# Substitutions in an antibody Fv against gas vesicle protein G2

The target is gas vesicle protein G2 from Halobacterium salinarum: MFVLDDLFVNPFLSLVDILQTMALDELYDTSEIRDQIKENQLLYEIGDRPADEYERRKQELEAQLRTAEQIRDQMRDRMEIKN

The starting Fv, numbered sequentially along each chain: VH: QVQLVQSGAEVKKPGASVKVSCKASGYTFTDYYIHWVRQAPGQGLEWMGRINPNSGKTKYAPRLQDRVTMTRDTSTSTVYMELSSLRSEDTAVYYCARFIILSGFDYWGQGTTVTVSS VL: DVVMTQSPLSLPVTLGQPASISCKSSQSFLDDIAKLFFHWFQQRPGQSPRRLIYKASTRASGVPDRFSGSGSGTDFTLKISRVEAEDVGVYYCMQHLQYPYTFGQGTRLEIK

In silico complex, binder last:
Amino acid sequence: MFVLDDLFVNPFLSLVDILQTMALDELYDTSEIRDQIKENQLLYEIGDRPADEYERRKQELEAQLRTAEQIRDQMRDRMEIKN
Amino acid sequence: QVQLVQSGAEVKKPGASVKVSCKASGYTFTDYYIHWVRQAPGQGLEWMGRINPNSGKTKYAPRLQDRVTMTRDTSTSTVYMELSSLRSEDTAVYYCARFIILSGFDYWGQGTTVTVSS
Amino acid sequence: DVVMTQSPLSLPVTLGQPASISCKSSQSFLDDIAKLFFHWFQQRPGQSPRRLIYKASTRASGVPDRFSGSGSGTDFTLKISRVEAEDVGVYYCMQHLQYPYTFGQGTRLEIK
């Protein structure tokens, strides 16, 4: 049994509700990830974060954002097929 | 260097509580979640929960959520895990670990042995 | 809870020979997504666990290339191409796609 199977048999479940039953809550709020990208940039620009830490954090956050968008798109596509 | 240093071993009686600390250094404390994982003697690993040190928000394993509390102090870069109503089956080594989303636990504390005995 | 089932639970191996450890999850999300949330850890005797493989197949920093991971969906495999004495320990798979995060039971690797 998979979480996406619930989407196919229960049309009243929202995408946000399904994402919250999976351990994706750290990823699905992309505005939070974007805020962290801005914070990382700011800390680097004001001299509070060394260049190597900045680059590592930047790569982590950008990968998280791309993956969150990929998962969201894949789940949306499966819901559209259900229709 | 990233380090997670935990408080020392504890011996407790059934019904008591234990509070284990985990002090982080070598990175920006609020950037990464801290998780707690325990290991009973001769057994595997059990995930207990996690805390976002930036917001203080927590998520606990359902089997433990009645008894576990995780907190943090950003001024000392320290996370705490408190387990109440201790039972003999809570005897374990308790680990804190730094979590990177999609990359798992990259740094672990040294472990804290908690022994619950009559 | 998602159950992660490892086999074998005990793995005696002759030095220099290959080793393979299987981990199967009781549930899967999507084959391509599931592997992103699947990791392997090594615990040497008397030590904390350490990250070995993440995202099913990416080696962590400092992990020798004799270790490799593969799999998708519900079936994941850790391979050691040539076992060395330092590889003795317990190996755990883990998923964090669904709460609670769960580990396999562990596979104890020993030298014959």

All structures and binding changes here are computed predictions, not measurements.

## Variant 1: light Leu30Ser

Light Leu30, in CDR-L1, rests against target Arg78. Computed for Leu30Ser: essentially unaltered binding. The serine hydrogen-bonds to target Gln74 instead, so one modest contact may be replacing another. The starting design remains the parent, the best design so far.

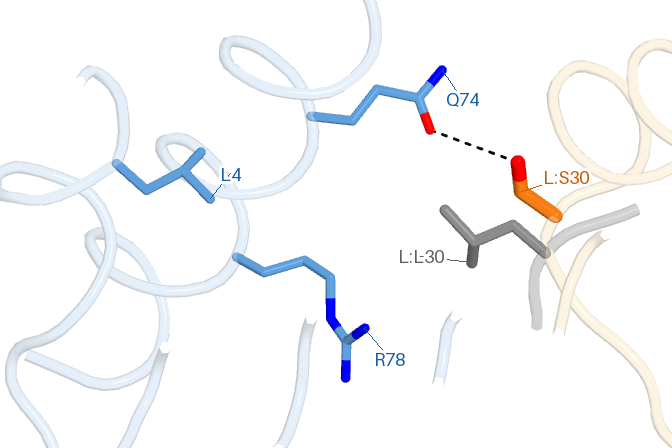
Light Leu30Ser beside target Gln74 and Arg78, with the old side chain gray, the new one orange and target residues blue. Each close-up shows one of several predicted models, with close polar atoms joined by dashes; some don't hold up in repeat predictions, and the text doesn't count them.

## Variant 2: light Gln27Tyr

Light Gln27, also in CDR-L1, has no consistent contact with the target. With Gln27Tyr, this binder is predicted to grip about the same. The ring reaches target Met22, but the pose shifts and heavy-chain contacts are both made and broken, perhaps cancelling out. The parent stays.

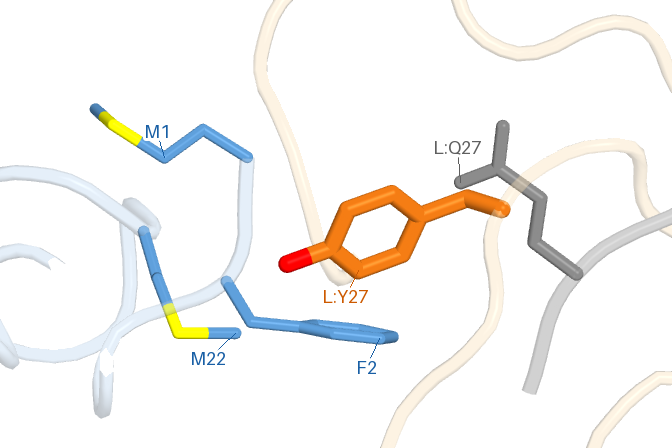
Light Gln27Tyr with target Met1, Phe2 and Met22.

## Variant 3: heavy Asp31Arg

Heavy Asp31, in CDR-H1, forms salt bridges with target Arg49 and Arg57, close to target Glu53. The model says Asp31Arg greatly weakens the interface. No reliable pose emerges, but putting a positive charge beside two arginines likely turns attraction into repulsion. Aspartate stays.

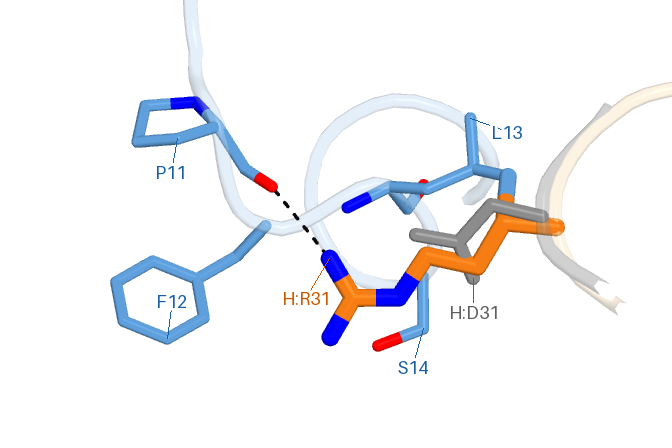
Heavy Asp31Arg with target Pro11, Phe12, Leu13 and Ser14, the old binder overlaid on the new pose.

## Variant 4: heavy Tyr33Asn

Heavy Tyr33, in CDR-H1, lies against target Glu26. The binder bearing Tyr33Asn is predicted to engage the target more tightly than the parent does. Heavy Asn33 hydrogen-bonds to that glutamate, and heavy Asn52 now does too. The smaller side chain plausibly lets both amides gather around the carboxylate. This becomes the parent.

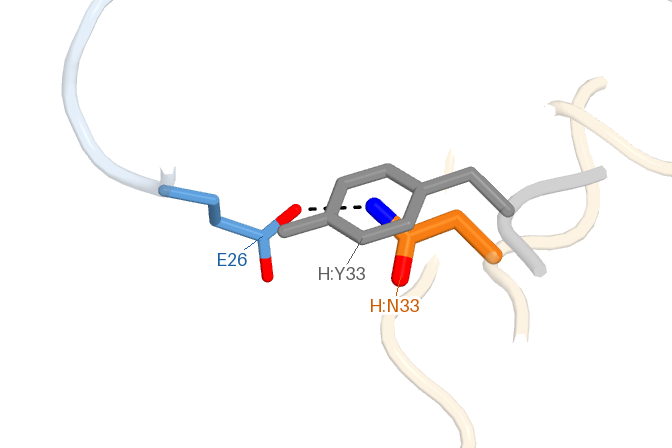
Heavy Tyr33Asn with target Glu26.

## Variant 5: heavy Ile100Val and light Tyr101Leu

Heavy Ile100, in CDR-H3, contacts target Glu60, while light Tyr101, in CDR-L3, sits against target Ala23. Due to Ile100Val and Tyr101Leu, the predicted interaction is severely undermined. Both substitutions remove bulk, but without a trustworthy pose, contacts cannot explain the loss. The pair is dropped.

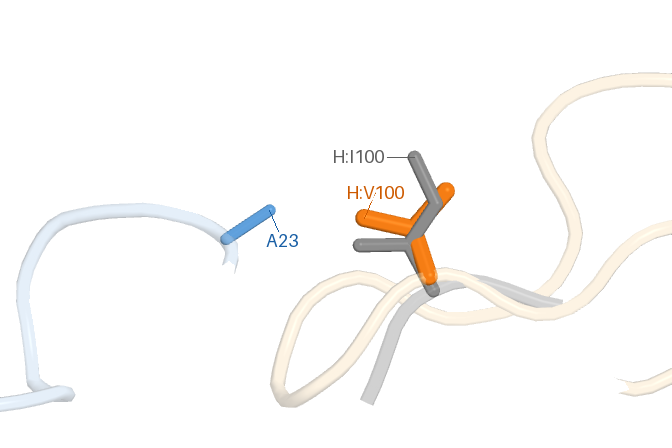
Heavy Ile100Val with target Ala23, the old binder overlaid on the new pose.

## Variant 6: heavy Asn33Tyr and Ile100Ser

Heavy Asn33 hydrogen-bonds to target Glu26, and heavy Ile100 leans on target Glu60. Computed for Asn33Tyr with Ile100Ser: far weaker binding. The model cannot place the binder with confidence. Restoring tyrosine undoes an earlier gain, and serine may remove nonpolar support from CDR-H3, though their shares cannot be separated. Neither is kept.

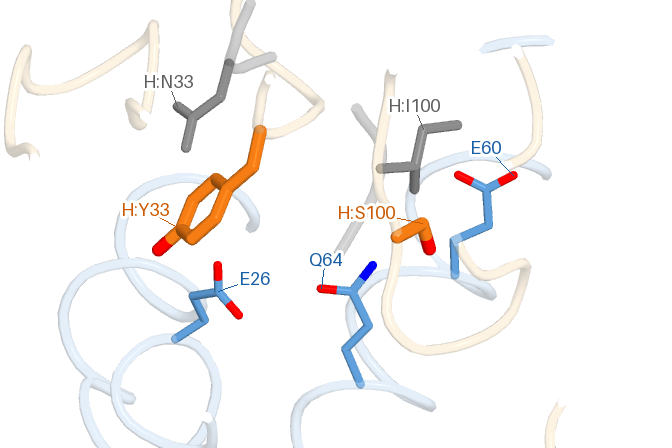
Heavy Asn33Tyr and Ile100Ser with target Glu26, Glu60 and Gln64.

## Variant 7: heavy Asn54Lys and light His96Asn

Heavy Asn54, in CDR-H2, has no stable target partner, and light His96, in CDR-L3, only grazes target Ala23. With Asn54Lys and His96Asn, this binder is expected to grip better.

Heavy Lys54 forms a salt bridge with target Glu39, while light Asn96 remains marginal. Light Leu30 and Phe37 regain contact with target Arg78 and Ile71, respectively, and heavy Ile100 eases off target Glu60. The new charge pair is a plausible contributor, but neither substitution is tested alone. Both enter the parent.

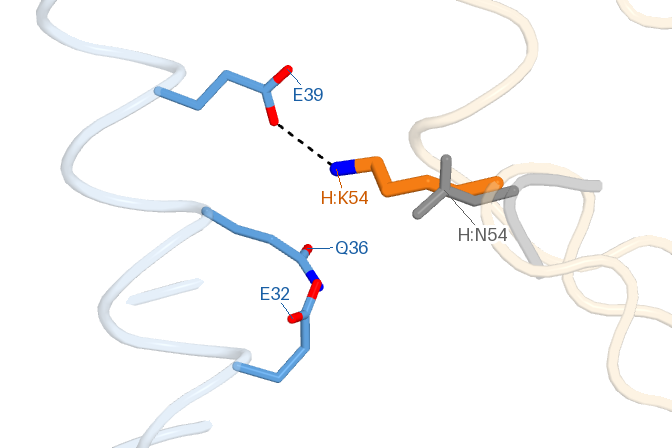
Heavy Asn54Lys with target Glu32, Gln36 and Glu39.

## Variant 8: heavy Asp31Phe

Here an aromatic ring replaces heavy Asp31, the partner of target Arg49 and Arg57. The model says Asp31Phe sharply weakens the interface, and it finds no dependable pose. Since neutral and positive replacements both fare badly, losing the carboxylate is probably the shared problem. The parent is unchanged.

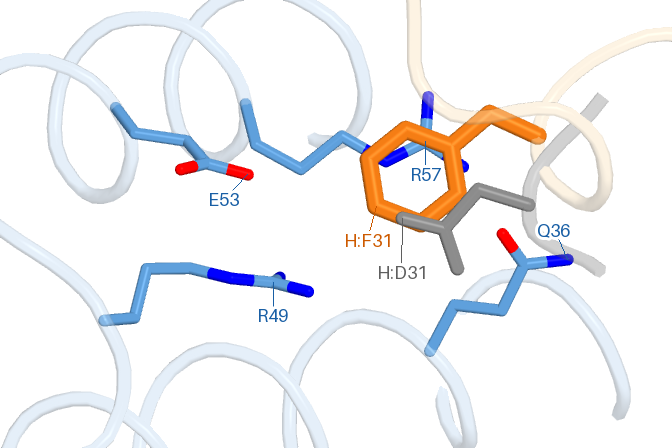
Heavy Asp31Phe with target Gln36, Arg49, Glu53 and Arg57.

## Variant 9: heavy Ile101Tyr

Heavy Ile101, in CDR-H3, nestles against target Leu27 and Gln64. The binder bearing Ile101Tyr is predicted to engage less tightly than the parent. Tyrosine keeps both partners, but heavy Leu102 loses target Gln64 and light Phe37 loses target Leu27. The larger ring may crowd out its neighbors. Isoleucine stays.

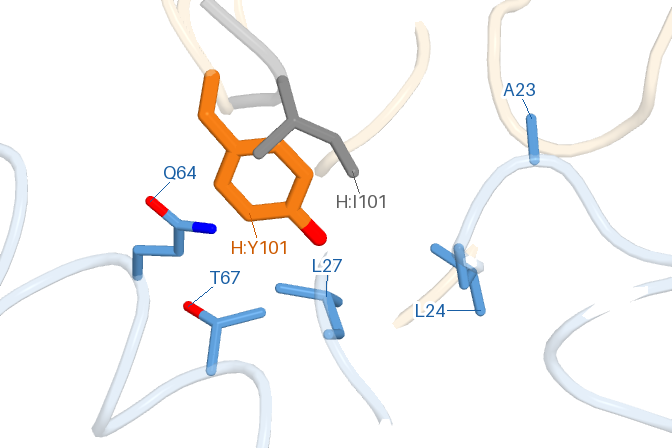
Heavy Ile101Tyr with target Leu24, Leu27, Gln64 and Thr67.

## Variant 10: heavy Ile100Val

In the current parent, heavy Ile100 only brushes target Glu60 and Gln64. Due to Ile100Val, the modelled interaction is slightly reinforced.

Valine settles against target Glu60, the heavy Ile101 backbone hydrogen-bonds to target Gln64, and heavy Leu102 reaches target Leu27. Trimming one carbon may let the loop seat more closely. This also casts suspicion on light Tyr101Leu in variant 5, although the parent there differs. Valine is carried forward.

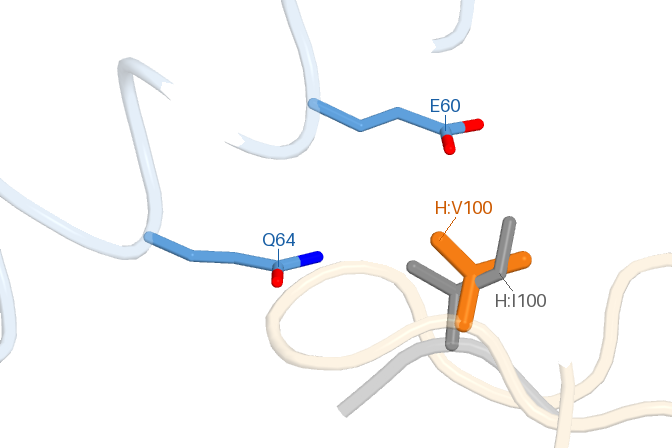
Heavy Ile100Val with target Glu60 and Gln64.

## Variant 11: heavy Val100Lys and light Tyr99Met

Heavy Val100 touches target Glu60. Light Tyr99, in CDR-L3, lies over target Ala23 and Asp25 and hydrogen-bonds to the latter. Computed for Val100Lys with Tyr99Met: much weaker binding.

Lysine gains a salt bridge with target Glu60, yet neighboring CDR-H3 contacts with target Leu27 and Gln64 are lost. Methionine preserves the tyrosine's packing without its hydrogen bond. Either loss could outweigh the new charge pair, and both substitutions are discarded.

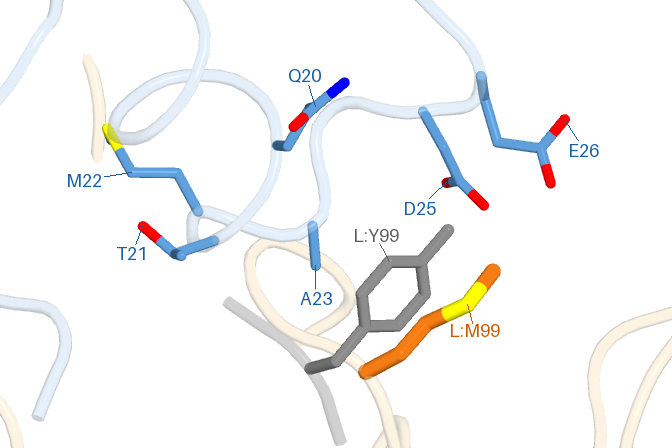
Light Tyr99Met with target Met22, Ala23, Asp25 and Glu26.

## Variant 12: heavy Asn33Tyr and Phe99Asp

Heavy Asn33 bonds to target Glu26, whereas heavy Phe99, in CDR-H3, makes no lasting target contact. With Asn33Tyr and Phe99Asp, this binder is predicted to grip worse.

In a shifted pose, tyrosine also hydrogen-bonds to target Glu26, and aspartate skims target Leu27. Heavy Arg50 loses its salt bridge to target Asp25. Added bulk at heavy 33 or lost internal packing at heavy 99 could be responsible. The parent stands.

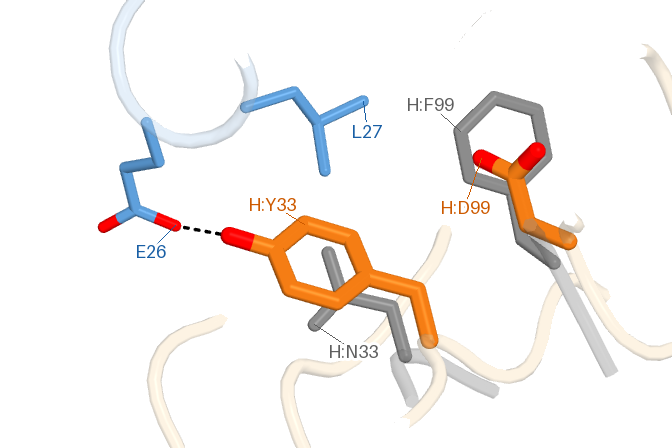
Heavy Asn33Tyr and Phe99Asp with target Glu26 and Leu27.

## Variant 13: light Leu97Arg and Tyr99Ser

Light Leu97, in CDR-L3, contacts target Met22 and Leu24 and shares a backbone hydrogen bond with target Ala23. Light Tyr99 holds Ala23 and Asp25 in the same target loop. The model says Leu97Arg with Tyr99Ser weakens the interface.

The pose moves: arginine meets target Ile18 and Met22, its backbone bond transfers to Met22, and serine touches target Thr21. Heavy Asn33 and Arg50 lose their bonds to target Glu26 and Asp25. The original pair may keep this loop aligned with both chains, and it is retained.

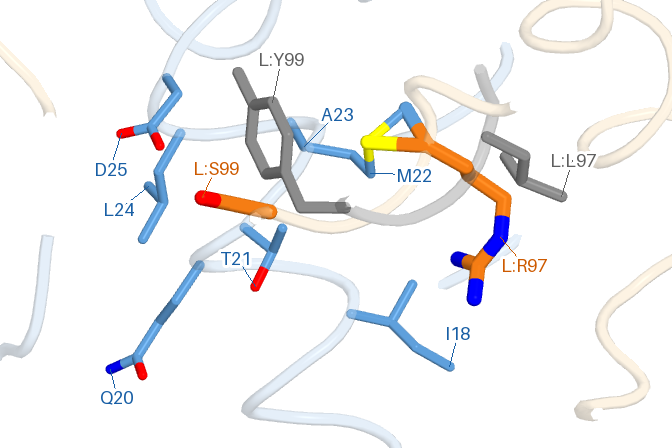
Light Leu97Arg and Tyr99Ser with target Ile18 and Gln20 through Asp25.

## Variant 14: heavy Asn52His

Heavy Asn52, in CDR-H2, hydrogen-bonds to target Glu26. The binder bearing Asn52His is expected to engage less tightly than the parent. Histidine scarcely contacts the glutamate, suggesting that its ring cannot reproduce the amide's geometry. Asparagine stays.

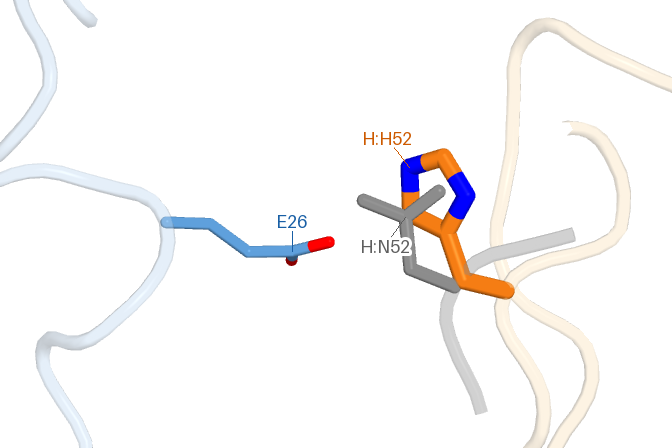
Heavy Asn52His with target Glu26.

## Variant 15: light Leu30Gln

Light Leu30 lies alongside target Arg78. Under Leu30Gln, the predicted interaction is essentially undisturbed. Glutamine makes only glancing contact with target Gln74 and Arg78, while other light-chain contacts reshuffle. Together with the serine result, this suggests a tolerant position. The parent is kept.

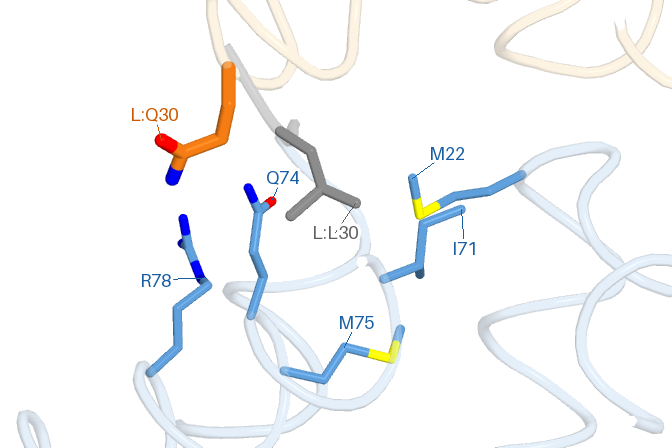
Light Leu30Gln with target Ile71, Gln74, Met75 and Arg78.

## The resulting design and what the target wants

The best design is variant 10, carrying heavy Tyr33Asn, Asn54Lys and Ile100Val plus light His96Asn. It is predicted to bind far better than the start, with moderate confidence in the modelled interface.

Its sequence: VH: QVQLVQSGAEVKKPGASVKVSCKASGYTFTDYNIHWVRQAPGQGLEWMGRINPKSGKTKYAPRLQDRVTMTRDTSTSTVYMELSSLRSEDTAVYYCARFVILSGFDYWGQGTTVTVSS VL: DVVMTQSPLSLPVTLGQPASISCKSSQSFLDDIAKLFFHWFQQRPGQSPRRLIYKASTRASGVPDRFSGSGSGTDFTLKISRVEAEDVGVYYCMQNLQYPYTFGQGTRLEIK

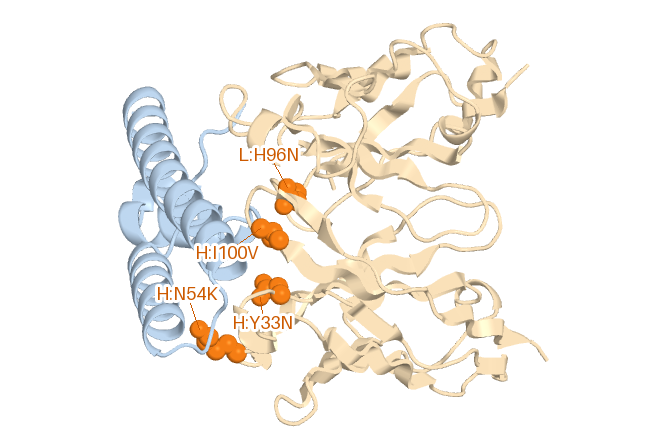
The whole final complex, target pale blue and binder pale orange, with side chains that differ from the start as orange spheres.

The predictions favor aspartate at heavy 31 facing target Arg49 and Arg57, and compact amides at heavy 33 and 52 around target Glu26. The favored design also pairs heavy Arg50 and Lys54 with target Asp25 and Glu39, though neither bridge is tested in isolation.

Against target Leu27, Glu60, Gln64 and Thr67, they favor an aliphatic CDR-H3 with valine, isoleucine and leucine at heavy 100 to 102. The target loop from Met22 to Asp25 appears best served by light Leu97, Tyr99 and Tyr101, on evidence from paired substitutions.

They argue against replacing the heavy 31 carboxylate, enlarging heavy 52 or 101, or gaining a salt bridge at the cost of existing packing and hydrogen bonds. Light 27 and 30 accept the substitutions tried, with no predicted gain.